Our target is a DUF1905 domain-containing protein, with this sequence: MIITFEAELWSWTARRADSWTFVSLPTDVSEEIRELPGPPRRGFGSLRVRVTVGDSTWATSIFPDKERSCYVLPVKRSIREAEAIEAGDVTTVRLELLD

Our starting binder is an antibody Fv, numbered sequentially along each chain: VH: EVQLVESGGGLVQPGGSLRLSCAASGFSLVFSWMNWVRQAPGKGLEWVGEIGIILNGGTTHYAESVKGRFTISRDDSKNSLYLQMNSLKTEDTAVYYCARLADDDFDNSSSSDYESPWGQGTTVTVSS VL: DIVMTQTPLSLSVTPGQPASISCKSSQSLEDVFGDAWLNWVLQKPGQSPQRLIYEASNRQSGVPDRFSGSGSGTDFTLKISRVEAEDVGVYYCMQTEYTPTFGQGTKLEIK

Computed backbone of the complex, before any changes:
């Protein structure tokens, strides 16, 4: 299954000014993924995916976020630096679910 | 500096209860898959249980030997992990470690990927 | 649960000589991308455990290059090219593809 969408990078900020950067998958896409056959592999409903943003392609996981009713995709610092993107930017995400 | 510090160990009689604490510093527990691991005197490492990340509601899993007696919780505002141990048995006597065993796909502004911290351990002795 | 079987359970090695430890899992530890979620952990005498190798073959930062991991599927190996006195302790393989489980441990001693 391959999906492409545009999404805004957003930050989750903890105490001590630690932060993480994510994109949210569209709600309709998230529902479609939730209906796929087979159990989650690792980590409490997370799914392994291959992601392409700009010129970067890497393997990672998407995580169900109950508060947002969607899957979220973490975008690591190394990827953000390589692609010169930050929270608040909109980027095109190509996401492949294996199997 | 990434650090985990366990506390709350002690001597308790069979059937008693203890609550262990694990304070994290240098990284946030919010997106860390945390574990309790124990080591009985002269024995190997035994996984006790795990707690998931905040996004999935903090789901827990336990080793069969402790299921129904032990409860893992976290307080992300205090950056702390807890192990509530009830109905303790002599075979629960061990050093208890908190640890991040698995890498995750997260980093933050102040930590890096591929760190697997273990605490120094806290000793629980269950004896009459 | 995934059973992790280490061999040997004990090693006595002359300083400067190589050492090799085998770990076998009851199921494949590879995810859908082919990454193997097998770790090697060392517990030195009187110390807490510390990770040496993650994802079967990657050294943790600060681990000397005399340590190397290899393997795939269900069969994994940790090698120490030249054992030093500071390498004494118990080595565990541990998997994280599923609910974590440890091997029995391999005690390394200097003779």

The site has two kinds of surface. Aromatic target residues, including Trp12, Trp20, Phe22, Phe44 and Phe63, meet the heavy-chain loops. Basic target residues, notably Arg41, Arg48, Lys76 and Arg77, face acidic side chains from both antibody chains. Every structure here is a model, and every binding outcome a prediction rather than a measurement. We build each variant on the best design so far, the current lead, and compare it with that lead.

We begin with heavy-chain S28W and D113W, which together are predicted to destabilize the complex. Heavy-chain Ser28, in CDR-H1, rests against target Trp20, while heavy-chain Asp113, in CDR-H3, only grazes target Lys76. The variant cannot be placed reliably on the target. The added bulk may be hard to accommodate, but we cannot tell which tryptophan is responsible.

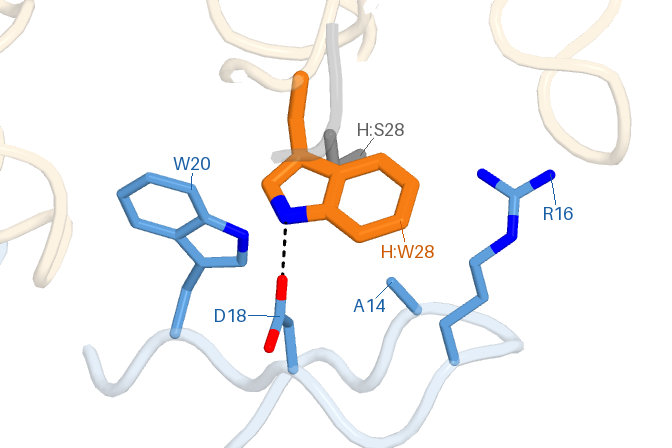
Heavy-chain S28W, with the old side chain in gray, the new one in orange, and target Ala14, Arg16, Asp18 and Trp20 in blue. Throughout, dashed lines are the polar contacts of just the one model drawn; the text counts only contacts that most of the models share.

Heavy-chain S28T is predicted to leave binding about the same. Threonine keeps a hydroxyl and adds a methyl group, preserving the contact with target Trp20 and forming a hydrogen bond to target Asp18. That bond brings no clear advantage, so we keep serine.

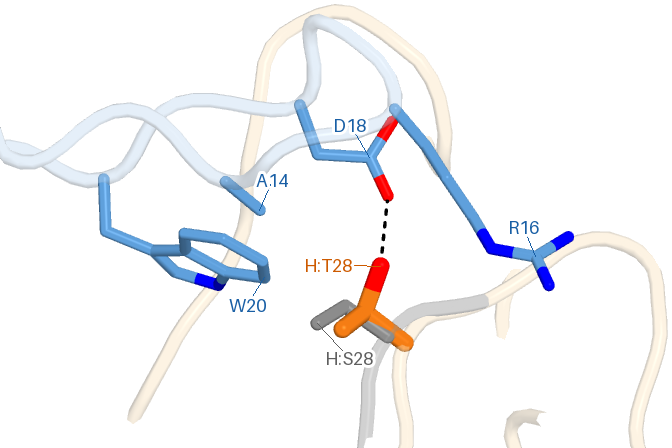
Heavy-chain S28T with target Ala14, Arg16, Asp18 and Trp20.

In CDR-L3, light-chain E97H is computed to be unfavorable. The original glutamate forms a salt bridge with target Arg41, and the histidine variant gives no trustworthy arrangement to inspect. Histidine is mostly uncharged at neutral pH, so losing the charge pair is a likely explanation.

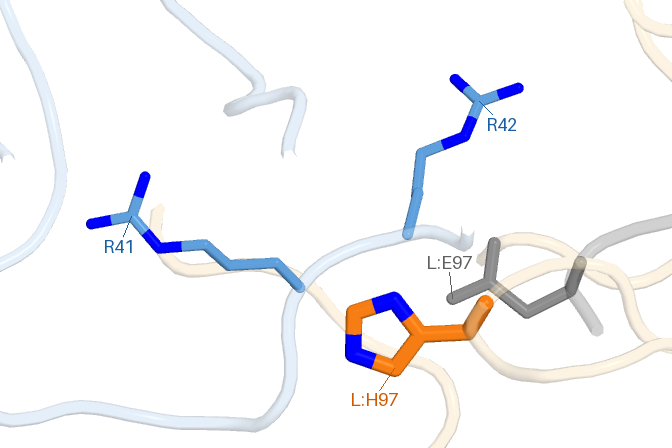
Light-chain E97H with target Arg41 and Arg42.

Pairing heavy-chain S28W with heavy-chain T59K is predicted to weaken binding. In the current lead, the serine touches target Trp20 and the threonine, in CDR-H2, touches target Phe44. Their replacements' contacts are uncertain. Both variants containing S28W fare worse, which casts suspicion on it, but neither tests it alone.

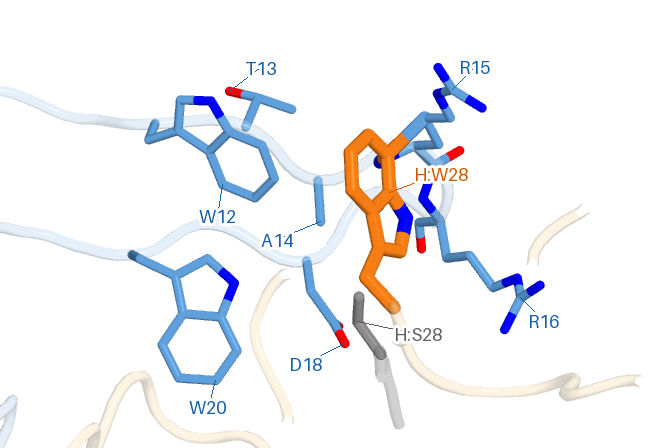
Heavy-chain S28W amid target Trp12, Arg16, Asp18 and Trp20.

Moving to CDR-H3, heavy-chain D107R is predicted to destabilize the complex. The aspartate lies against target Lys76 and Arg77 and hydrogen bonds to the latter's backbone, while its own backbone bonds to target Trp20. We have no dependable structure for the variant, but a positive charge beside those basic residues would plausibly be repelled.

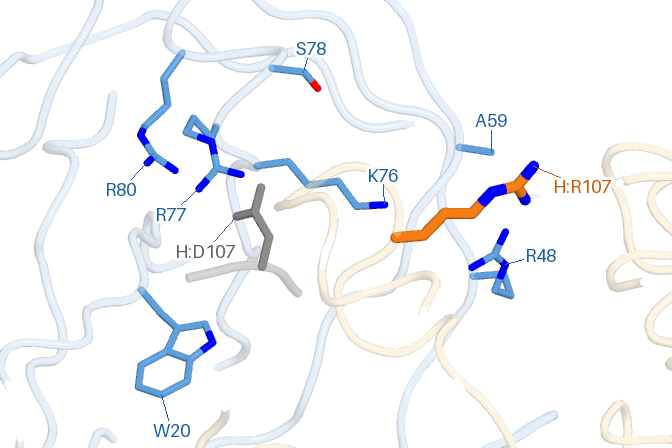
Heavy-chain D107R laid onto the earlier design's pose, with target Trp20, Lys76, Arg77 and Arg80.

At the same position, heavy-chain D107W is computed to be unfavorable. Its geometry is also uncertain. Tryptophan is neutral, so repulsion cannot explain both results. A small, acidic side chain seems to suit the surface around target Lys76 and Arg77 better than either large replacement.

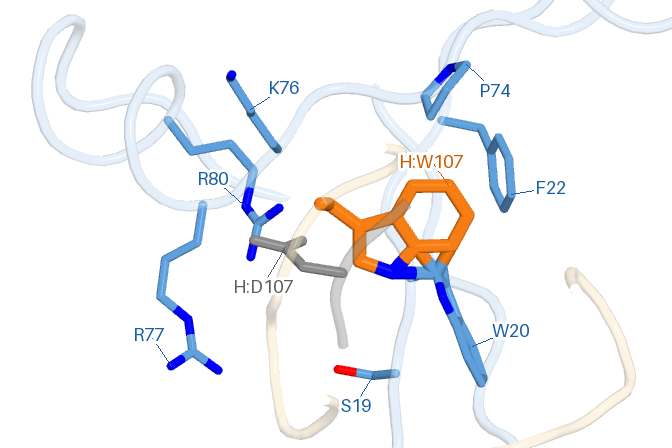
Heavy-chain D107W with target Trp20, Pro74, Lys76 and Arg77.

One residue along, heavy-chain N108V is predicted to weaken binding. Asparagine sits against target Trp20, and we cannot say where valine settles. That contact alone does not explain the loss. Perhaps the loop needs a polar residue here, or adapts poorly to branching close to the backbone.

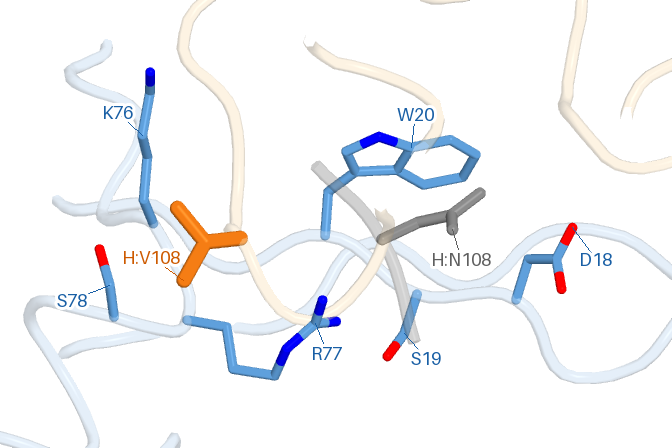
Heavy-chain N108V laid onto the earlier design's pose, with target Asp18, Ser19, Trp20 and Arg77.

Heavy-chain F106R is predicted to destabilize the complex. This CDR-H3 phenylalanine nestles among target Trp20, Phe22, Phe63 and Pro74. No reliable placement emerges with arginine, but burying its charge among these nonpolar neighbors would probably be costly.

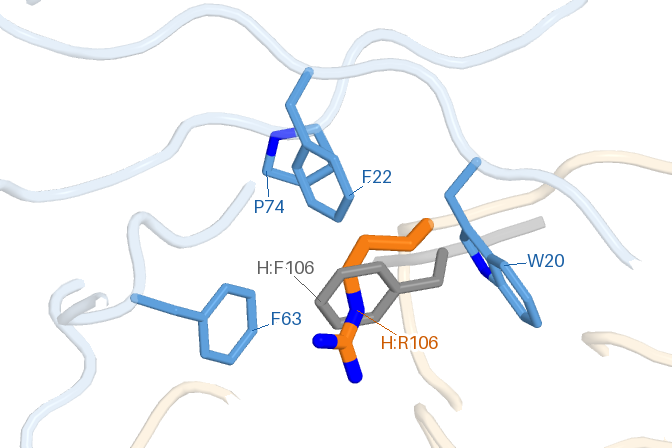
Heavy-chain F106R with target Trp20, Phe22, Phe63 and Pro74.

The substitution F106M, at the same heavy-chain position, is computed to be unfavorable. Its contacts cannot be assigned with confidence. Methionine is nonpolar, so hydrophobicity alone appears insufficient for this pocket. Its flexible, unbranched chain may fit the surrounding rings poorly.

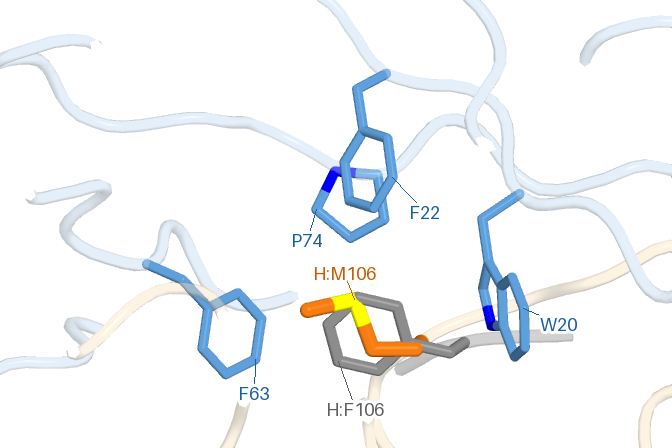
Heavy-chain F106M among target Trp20, Phe22, Phe63 and Pro74.

Back in CDR-H1, heavy-chain W33D is computed to be roughly neutral. Both tryptophan and aspartate touch target Phe44. Tolerance of so drastic a change suggests that the large ring is dispensable, perhaps because several other heavy-chain residues also contact that phenylalanine. With no gain, the tryptophan stays.

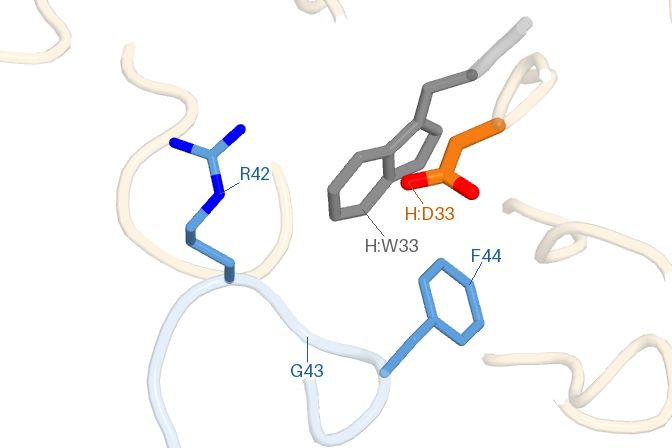
Heavy-chain W33D with target Arg42, Gly43 and Phe44.

Together, light-chain D31P and D35I are predicted to weaken binding. Both CDR-L1 aspartates form salt bridges with target Arg48. The variant's binding mode is unresolved, but neither replacement can supply a negative charge, and proline may also reshape the loop. We cannot divide the loss between them.

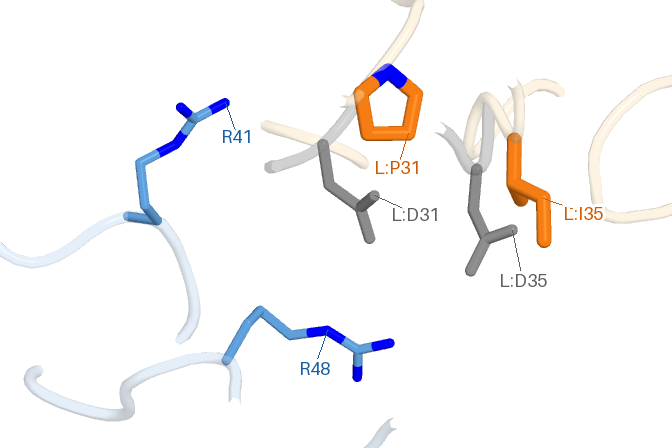
Light-chain D31P and D35I laid onto the earlier design's pose, with target Arg41 and Arg48.

With heavy-chain L55I, in CDR-H2, predicted binding is essentially unchanged. Isoleucine retains leucine's contacts with target Phe22 and Asp65, gives up target Phe63, and gains a hydrogen bond between its backbone and that of target Lys66. Elsewhere, contacts appear with target Trp12 and Pro40, while some with target Trp20, Phe44 and Arg77 disappear. These trades seem to cancel, and the starting design remains the current lead.

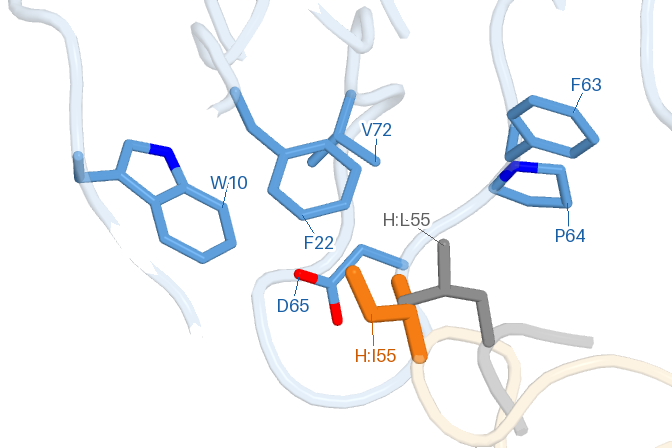
Heavy-chain L55I with target Trp10, Phe22, Phe63, Asp65 and Val72.

Heavy-chain D105Y, in CDR-H3, is predicted to destabilize the complex. The aspartate forms a salt bridge with target Arg48, touches target Thr60, and hydrogen bonds to both the backbone and side chain of target Ser61. Tyrosine's placement is uncertain, but a bulky, neutral ring is unlikely to reproduce this compact polar network.

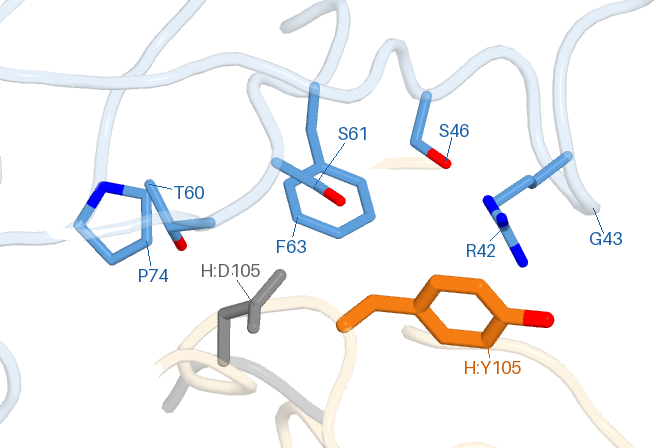
Heavy-chain D105Y with target Arg42, Thr60, Ser61 and Phe63.

In CDR-H1, heavy-chain F31W is computed to be unfavorable. Phenylalanine fits against target Trp12, Trp20 and Phe22. Tryptophan preserves the aromatic character but may be too large for that space, although we lack a convincing structure in which to check.

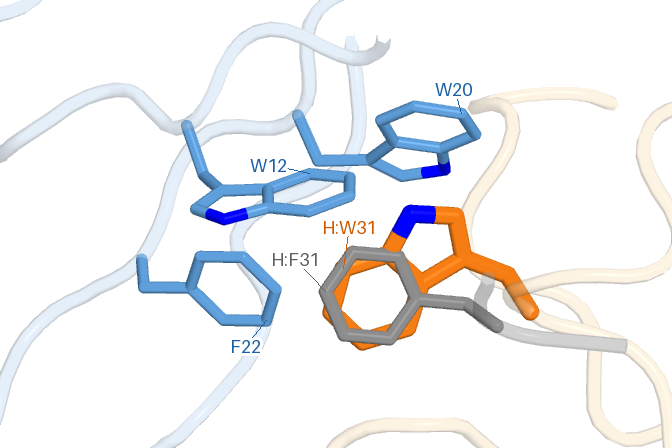
Heavy-chain F31W with target Trp12, Trp20 and Phe22.

Combining heavy-chain F31M and L55F is predicted to strengthen binding. Methionine keeps the contacts with target Trp12 and Trp20 but lets go of target Phe22. The new heavy-chain Phe55 retains target Phe22 and Asp65, trades target Phe63 for Trp10 and Val72, and makes a backbone hydrogen bond with target Lys66. Heavy-chain Ile54 also reaches target Trp12, while heavy-chain Ser109 loses its hydrogen bond to the backbone of target Ala17.

A flexible side chain in one loop and a broader ring in the next may cover this aromatic surface better. Neither substitution is tested alone, so the credit belongs to the pair, and we carry both forward in the current lead.

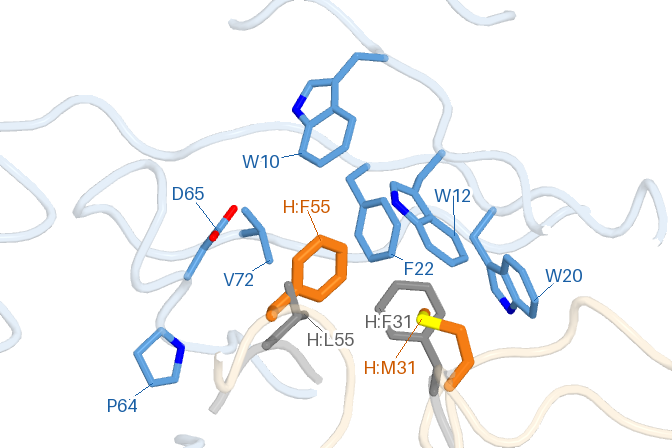
Heavy-chain L55F and F31M with target Trp10, Trp12, Trp20, Phe22, Asp65 and Val72.

On that background, light-chain F33L is predicted to stabilize the complex. The CDR-L1 phenylalanine contacts target Arg48, Val49, Arg50, Ala59 and Leu98. Leucine keeps all of these except target Arg50, and light-chain Trp37 regains a contact with target Arg48. The smaller hydrophobic side chain may let the loop settle more comfortably around that arginine. This substitution joins the current lead.

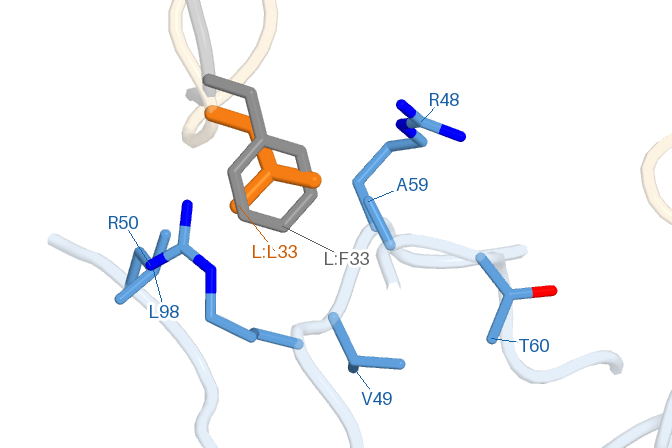
Light-chain F33L with target Arg48, Val49, Arg50, Ala59 and Leu98.

Heavy-chain N108D makes little difference to predicted binding. Where asparagine touches target Trp20, aspartate meets target Lys76 and Arg77 and hydrogen bonds to the latter's backbone. Heavy-chain Asn79 also gains contact with target Arg16. However, heavy-chain Phe106 loses target Trp20 and Phe22, and heavy-chain Asp107 loses target Lys76. Attraction to the basic patch may be offset by poorer packing nearby, and we keep asparagine.

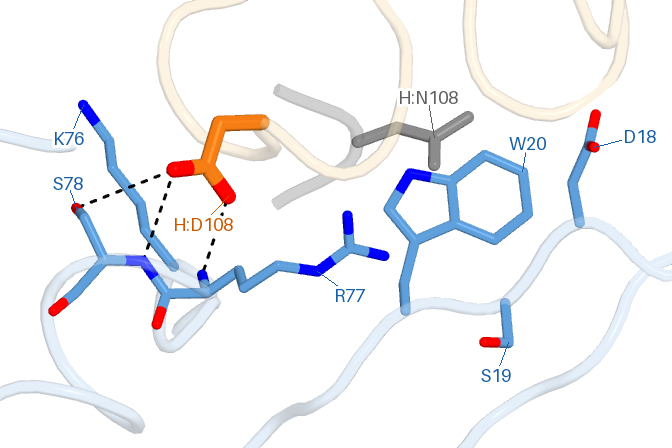
Heavy-chain N108D with target Asp18, Trp20, Lys76 and Arg77.

Heavy-chain F106L is computed to be favorable. Leucine maintains the contacts with target Phe22, Phe63 and Pro74, and a hydrogen bond from its backbone to target Trp20 replaces the ring's packing there. Heavy-chain Asp107 loses its interactions with target Arg77, yet the variant becomes the current lead. Arginine and methionine fare worse at this position, though on an earlier background, so leucine's compact, branched, nonpolar shape may be what suits the pocket.

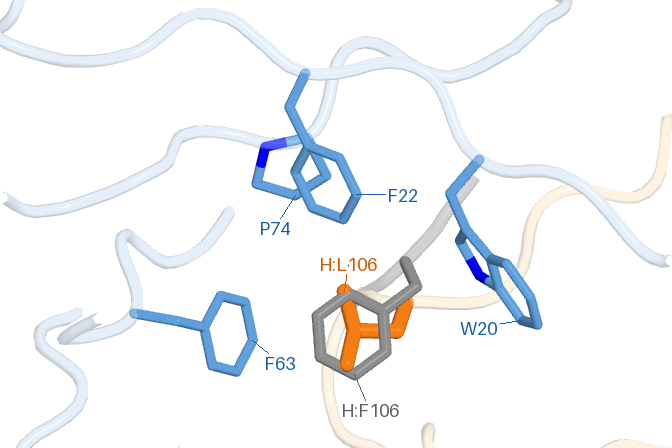
Heavy-chain F106L with target Trp20, Phe22, Phe63 and Pro74.

The best design overall carries heavy-chain F31M, L55F and F106L, plus light-chain F33L: VH: EVQLVESGGGLVQPGGSLRLSCAASGFSLVMSWMNWVRQAPGKGLEWVGEIGIIFNGGTTHYAESVKGRFTISRDDSKNSLYLQMNSLKTEDTAVYYCARLADDDLDNSSSSDYESPWGQGTTVTVSS VL: DIVMTQTPLSLSVTPGQPASISCKSSQSLEDVLGDAWLNWVLQKPGQSPQRLIYEASNRQSGVPDRFSGSGSGTDFTLKISRVEAEDVGVYYCMQTEYTPTFGQGTKLEIK

It is predicted to bind far better than the starting design, with moderate confidence in the modeled interface.

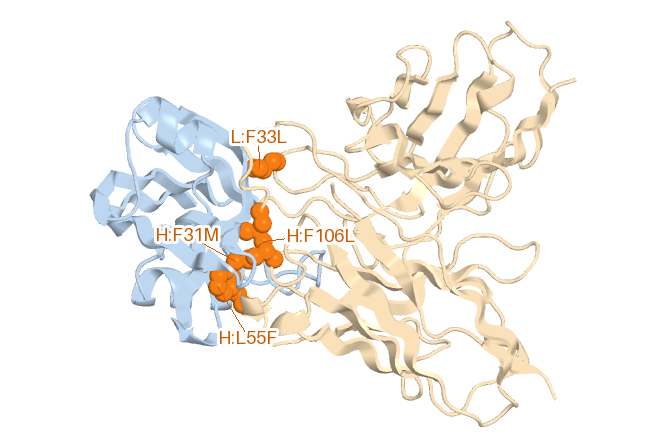
The whole final complex, with the target in pale blue, the binder in pale orange, and side chains that differ from the start as orange spheres.

So what does this target want from a binder? Over its aromatic surface, the predictions favor carefully sized hydrophobic side chains: heavy-chain Met31 paired with Phe55, and heavy-chain Leu106 against target Phe22, Phe63 and Pro74. They also favor light-chain Leu33 beside target Val49 and Leu98. Heavy-chain position 33 appears more forgiving.

Around the basic residues, they favor keeping acidic partners: heavy-chain Asp105 and the light-chain Asp31 and Asp35 pair for target Arg48, and light-chain Glu97 for target Arg41. Heavy-chain Asp107 is preferable to the large replacements tried, although it makes no clear contact in the final model, and heavy-chain position 108 does better with a small polar residue than with valine.

The predictions argue against removing those salt bridges, putting arginine or methionine at heavy-chain position 106, and adding tryptophan for bulk. They favor preserving the charge pairs while adjusting the shape of the hydrophobic side chains between them.